# A minibinder against a Pontibacter nuclear transport factor 2 family protein

An aspartate in an acidic, proline-flanked loop was the most distinctive residue of the site studied on the target, a nuclear transport factor 2 family protein from Pontibacter. Variants of a 66-residue minibinder were ranked in steps, each making one change to the incumbent, the best design so far. All structures and effects on binding were predicted by computer, and none was measured.

Target sequence: MKKLLPALLLLLGTTIACEQQPTATTEATAPATIETDTTTTQNQEAEAVRVMHAMFDAFNRHDLDAMQALYADDALFVSPEMPEPVVGAQHVKTIYGPLFEMAPDVKDEVIHYIHNGDEVAVEFISTGTVENISPDDPIEMKGRKFELRIFARLKVKDGKIVEDVSYFDQMAFLQQLGLTE

Starting binder sequence: MEEAREIAKNGTPEEVLKLIEEYQKKYPKSNMLKFAYEFAKEAKEVGASGPLMLFARIFLLMFLKY

The predicted pose of the binder on its target:
Amino acid sequence: MKKLLPALLLLLGTTIACEQQPTATTEATAPATIETDTTTTQNQEAEAVRVMHAMFDAFNRHDLDAMQALYADDALFVSPEMPEPVVGAQHVKTIYGPLFEMAPDVKDEVIHYIHNGDEVAVEFISTGTVENISPDDPIEMKGRKFELRIFARLKVKDGKIVEDVSYFDQMAFLQQLGLTE
Amino acid sequence: MEEAREIAKNGTPEEVLKLIEEYQKKYPKSNMLKFAYEFAKEAKEVGASGPLMLFARIFLLMFLKY
Repeated sequence: MKKLLPALLLLLGTTIACEQQPTATTEATAPATIETDTTTTQNQEAEAVRVMHAMFDAFNRHDLDAMQALYADDALFVSPEMPEPVVGAQHVKTIYGPLFEMAPDVKDEVIHYIHNGDEVAVEFISTGTVENISPDDPIEMKGRKFELRIFARLKVKDGKIVEDVSYFDQMAFLQQLGLTE
Repeated sequence: MEEAREIAKNGTPEEVLKLIEEYQKKYPKSNMLKFAYEFAKEAKEVGASGPLMLFARIFLLMFLKY
């Protein structure tokens, strides 16, 4: 059994829960006028969380150009089942274009995230419905729903995602689509 | 039809791609076959059997379900 969604699809998981960054909005104001290292870390955390929220917002608008622009050109996409990382921001449109076309209502909701320095780890739920099928496709697949809990780790540098590592339950996805028989 | 589902589940990338192409001749407007083709072609070109082939198999199985 292989994973159904590459790391790219998992980052499409920014949600309507994309709220203002609770720690990033004011962390530049040093309560202690003292800690230069702390200020540098807070700036990195604010950037990583801000980019994560921007990705959620772009995904929930189904804006492939905005999503691709949030990745470094040579971003690494890692999944546990891939022998080597997939490289390149261009893969964003190849994978997510079909998702948005097949499931026009797909959206992600952030459940929780943890951040440290230039990295953010986010747990989110991706939901959607198979709707946009053609007359040549089986009509019985129309209306099938999926709900996937996903965990991803993003590393951000210079305002761009440079590393994207993600996990989800592939068996649950297959079962929800009726494909485990 | 059961042979087709077996190829979709367990066939080599080349066998899967050939099957998709055969079905596309009969069902040229299928979105599911189009997506299966795009994933299988890219997977074959990069030599990977990872998520790209999995998605190709998924869309093909969705088409073959009924």

## Binder helices 3 and 4

In step 1, P51M pushed predicted binding upward. The starting design could not be placed reliably on the target, whereas Met51, in binder helix 4, rested against target Met82 and Val86. Methionine probably helped by reaching this hydrophobic patch, and may also have suited the helix better than proline. The change was kept.

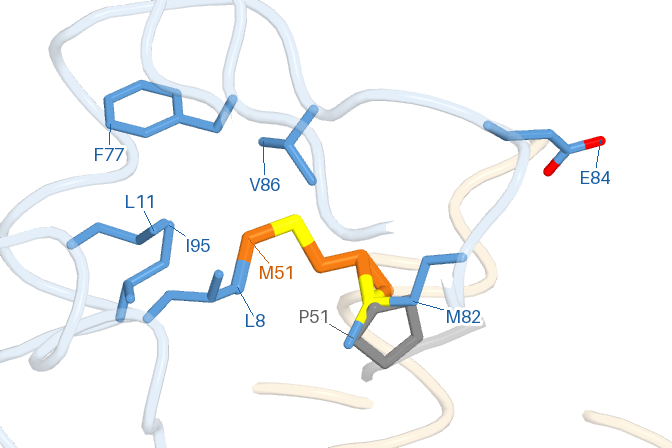
P51M near target Met82 and Val86, with the old side chain in gray, the new one in orange and target residues in blue. In every panel, a dashed line is a polar contact in that particular model; the text counts only contacts that most of the models share.

Predicted binding after E42P, in step 2, was weaker. Glu42 in binder helix 3 had lain against target His91 and Thr94 and hydrogen-bonded to both, but the proline variant had no dependable binding mode. A proline side chain cannot form those bonds and may have distorted the helix, so Glu42 stayed.

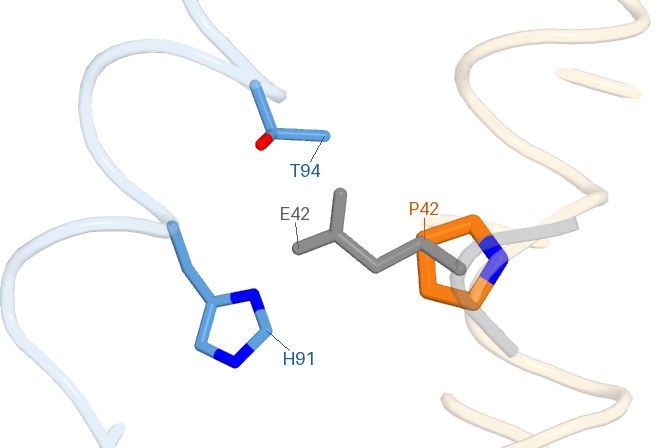
E42P beside target His91 and Thr94.

Against the target, the F35Y variant of step 3 was predicted to perform better than the incumbent. Phe35 in binder helix 3 had contacted target Pro98 and Glu101. Tyrosine preserved both contacts and added a hydrogen bond to Glu101, the likely source of the gain. The change was carried forward.

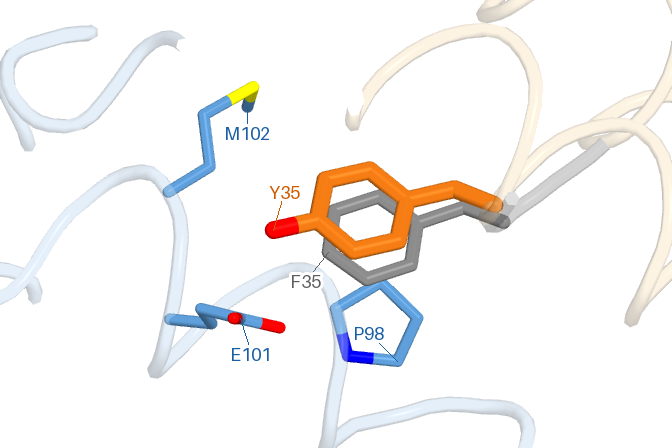
F35Y with target Pro98, Glu101 and Met102.

In the modelled complex, the Y35K variant of step 4 bound far less favorably than the incumbent. Without the tyrosine against target Pro98 and Glu101, the binder's placement became uncertain. Lysine could in principle pair with glutamate, so the result suggested that an aromatic ring mattered more here than a complementary charge. Binder Tyr35 was retained.

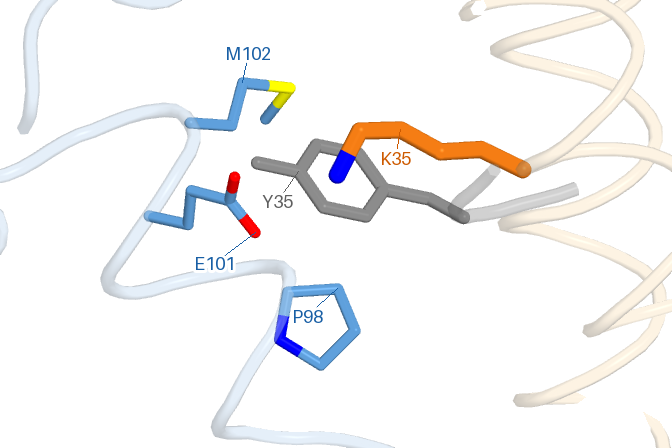
Y35K with target Pro98, Glu101 and Met102.

In step 5, G50V pushed computed binding downward. Gly50 in binder helix 4 had only grazed target Met82, and valine made fuller contact with it. The extra contact did not account for the loss, although a branched side chain may have crowded this spot. Glycine stayed.

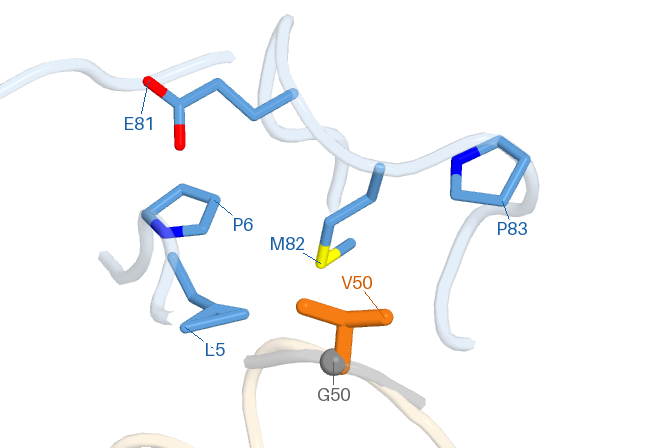
G50V near target Glu81, Met82 and Pro83.

## The binder's C-terminus and the acidic loop

Predicted binding after Y66R, in step 6, was far stronger. The binder's terminal Tyr66 had touched target Pro138 and Glu140 and hydrogen-bonded to Arg144. Arginine kept the Pro138 contact and bonded instead to the backbone of target Asp136, and its positive charge plausibly suited this acidic loop. Elsewhere, binder Lys65 came against target Arg144 despite their like charges, and binder Met62 left target Val130. This variant became the incumbent.

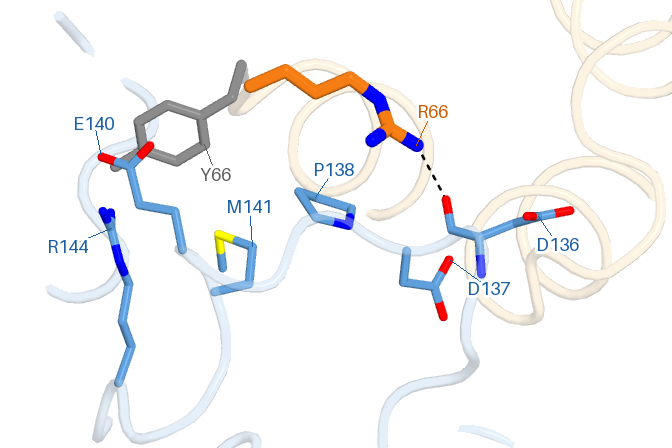
Y66R among target Asp136, Pro138, Glu140 and Arg144.

## The hydrophobic face of binder helix 4

The F59Y variant of step 7 was predicted to perform on par with the incumbent. Either ring lay against target Pro98 and Met102, and the added hydroxyl gained no hydrogen bond to the target. A salt bridge between binder Lys65 and target Glu181 disappeared without evident net cost. The change was not adopted.

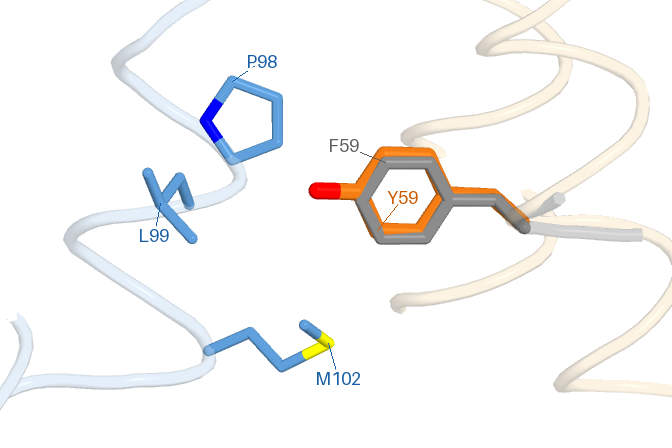
F59Y with target Pro98, Leu99 and Met102.

When modelled with the target, the F59V variant of step 8 bound far less favorably than the incumbent. Valine met target Met141 in place of Pro98 and Met102, and the whole binder shifted. Binder Asn31 and Met32 found new partners, while binder Ser30, Met32 and Phe39 lost target Asp136, Pro138 and Thr94, respectively. Since tyrosine had been tolerated, a large ring here appeared to hold the binder in register. Phe59 stayed in the binder.

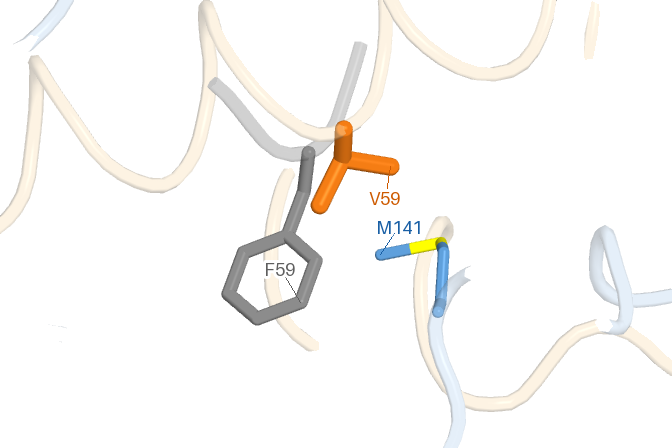
F59V near target Met141, with the old binder laid onto the new pose.

In step 9, L54F left predicted binding basically where it was. Binder Leu54 had contacted target Gln170, whereas phenylalanine lay along the target's N-terminal stretch from Leu4 to Ala7. Trading one surface for the other apparently brought no net benefit, and leucine was kept.

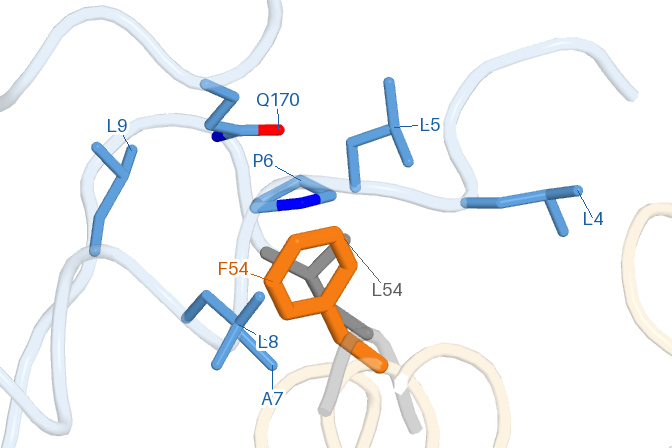
L54F with target Leu4 through Leu9 and Gln170.

Computed binding after M62I, in step 10, was weaker. Binder Met62 had spanned target Met102, Met141 and Leu179, but isoleucine missed Met102. Binder Met32 picked up that residue while losing target Pro138 and Met141, and binder Asn31 no longer rested on target Ser134. The longer, unbranched methionine seemed to fit this pocket better and was retained.

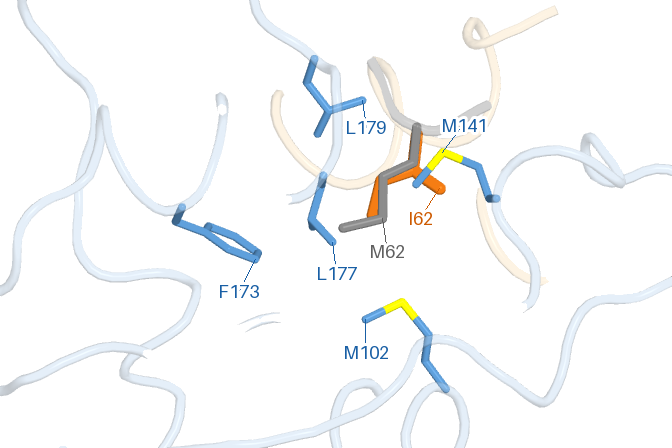
M62I among target Met102, Met141 and Leu179.

Against the target, the G50L variant of step 11 was predicted to perform worse than the incumbent. Leucine engaged target Leu4 and Met82, where glycine had merely brushed Met82. As with valine, more contact came with a poorer result, which suggested that binder position 50 had little room for bulk. The change was dropped.

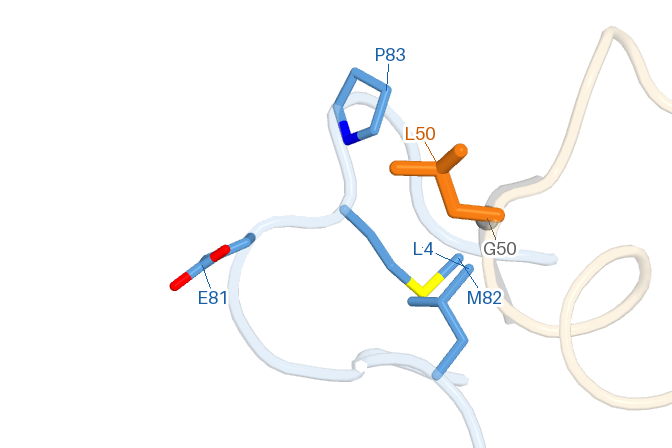
G50L near target Leu4 and Met82.

## The end of helix 4 and the binder's loops

In the computed complex, the R66L variant of step 12 bound far less favorably than the incumbent. Leucine still touched target Pro138 but lost the hydrogen bond to the Asp136 backbone, and binder Lys65 lost its salt bridge to target Glu181. Tyrosine, arginine and leucine all reached Pro138, so arginine's advantage probably lay in its bond to Asp136, its charge or both. Arginine stayed.

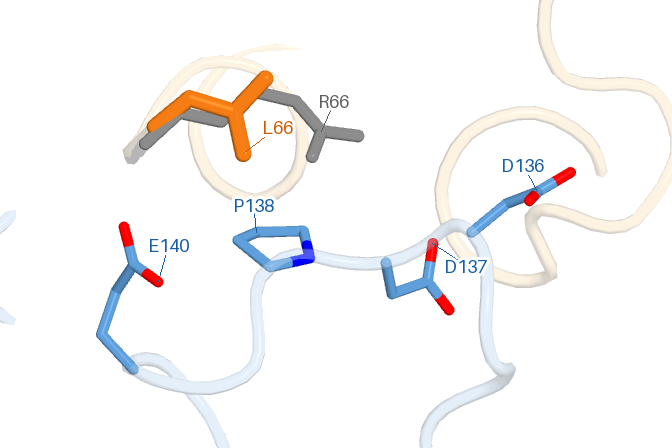
R66L beside target Asp136, Asp137 and Pro138.

In step 13, L61I pushed predicted binding downward and was set aside. Both isomers contacted target Leu179 from binder helix 4, so the local contacts did not explain the decline. Binder Lys65 ceased to lean on target Arg144, perhaps because branching nearer the backbone disturbed the end of the helix.

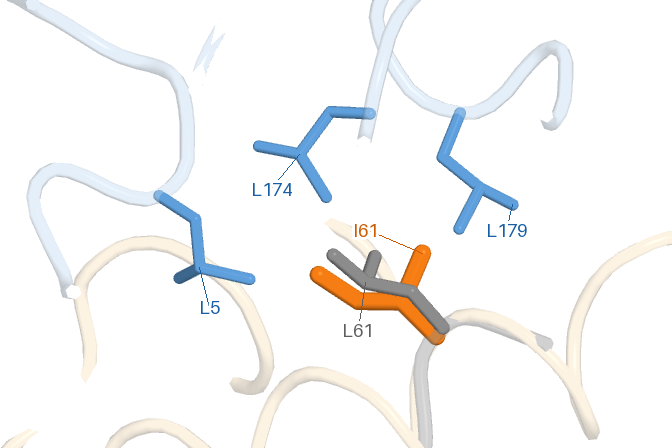
L61I with target Leu5, Leu174 and Leu179.

Modelled binding after F63D, in step 14, was weaker. Phe63 in binder helix 4 had only skimmed target Asp136, Asp137 and Pro138, and aspartate placed a negative charge close to Asp137. Repulsion was a likely cause, although binder Lys65 also lost its packing with target Arg144 and its salt bridge to Glu181. Phenylalanine was kept.

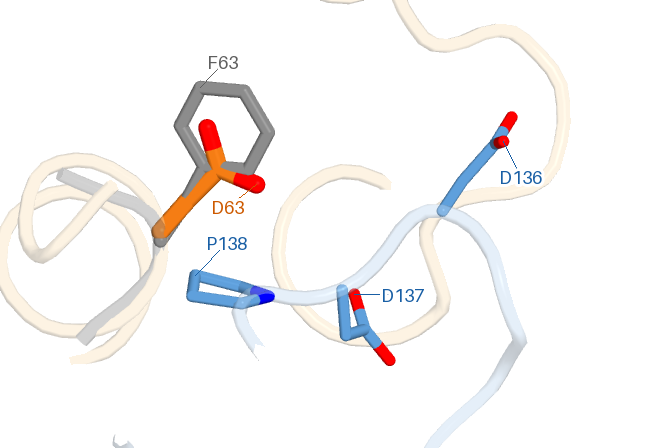
F63D beside target Asp136, Asp137 and Pro138.

The K65L variant of step 15 was predicted to perform worse than the incumbent. Lys65, in the binder's terminal loop, had lain against target Glu140, Met141 and Arg144, hydrogen-bonded to the Gly178 backbone and paired with Glu181. Leucine preserved only the packing. The lost polar bonds apparently outweighed any relief from the like charge of Arg144, and lysine remained.

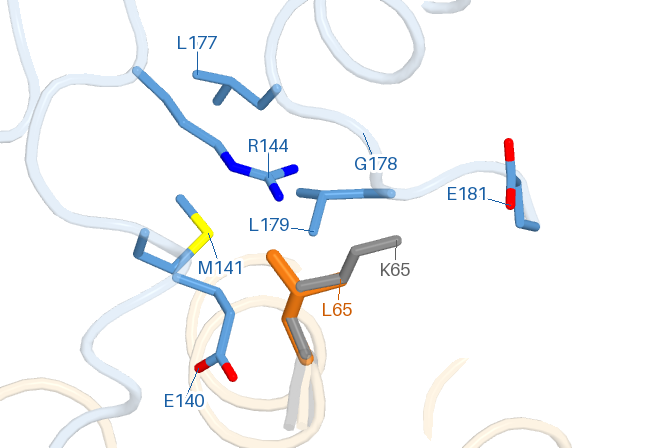
K65L among target Glu140, Met141, Arg144, Gly178 and Glu181.

In the modelled complex, the K29N variant of step 16 bound about as favorably as the incumbent. At this binder loop position, both residues touched target Asp136 and made backbone hydrogen bonds to Ser134 and Asp136. Reliance on the main chain probably explained the tolerance. The change was not carried forward.

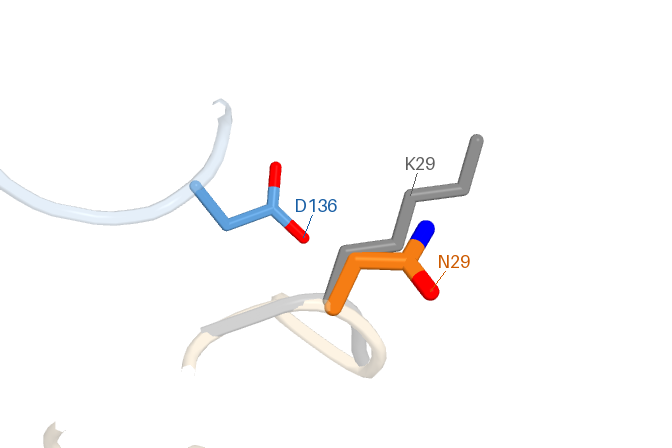
K29N next to target Asp136.

## The interface as a whole

The best design was P51M+F35Y+Y66R. It ranked far above the start in predicted binding, and its interface was modelled with confidence.

Final binder sequence: MEEAREIAKNGTPEEVLKLIEEYQKKYPKSNMLKYAYEFAKEAKEVGASGMLMLFARIFLLMFLKR

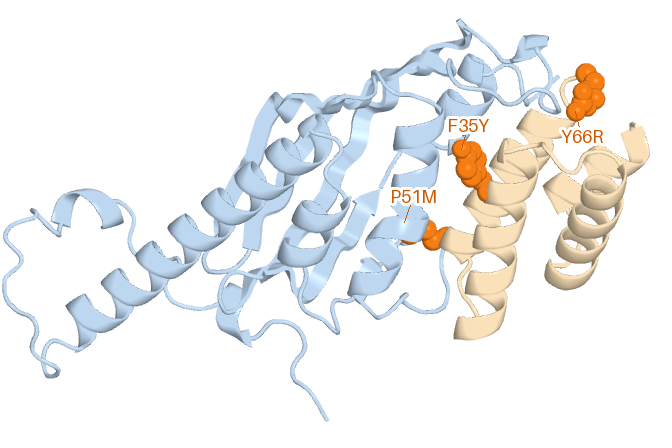
The whole final complex, with the target in pale blue, the binder in pale orange and the side chains changed by P51M+F35Y+Y66R as orange spheres.

The predictions favored aromatic rings at binder positions 35 and 59, against the target helix bearing Pro98. Tyrosine did best at 35, where it bonded to target Glu101, and either phenylalanine or tyrosine served at 59. Along binder helix 4, they favored methionine at 51 against target Met82, leucine at 61 against target Leu179, and methionine at 62 spanning target Met102, Met141 and Leu179.

Among polar contacts, the predictions favored binder Glu42 facing target His91 and Thr94, binder Lys65 reaching target Gly178 and Glu181, and especially binder Arg66 at the backbone of target Asp136. Binder positions 29 and 54 each tolerated the one alternative tried. The binder changes to avoid were proline at 42 or 51, bulk at 50, isoleucine at 61 or 62, negative charge at 63 and leucine at 65, with the largest predicted penalties for losing the ring at 35 or 59 or the arginine at 66.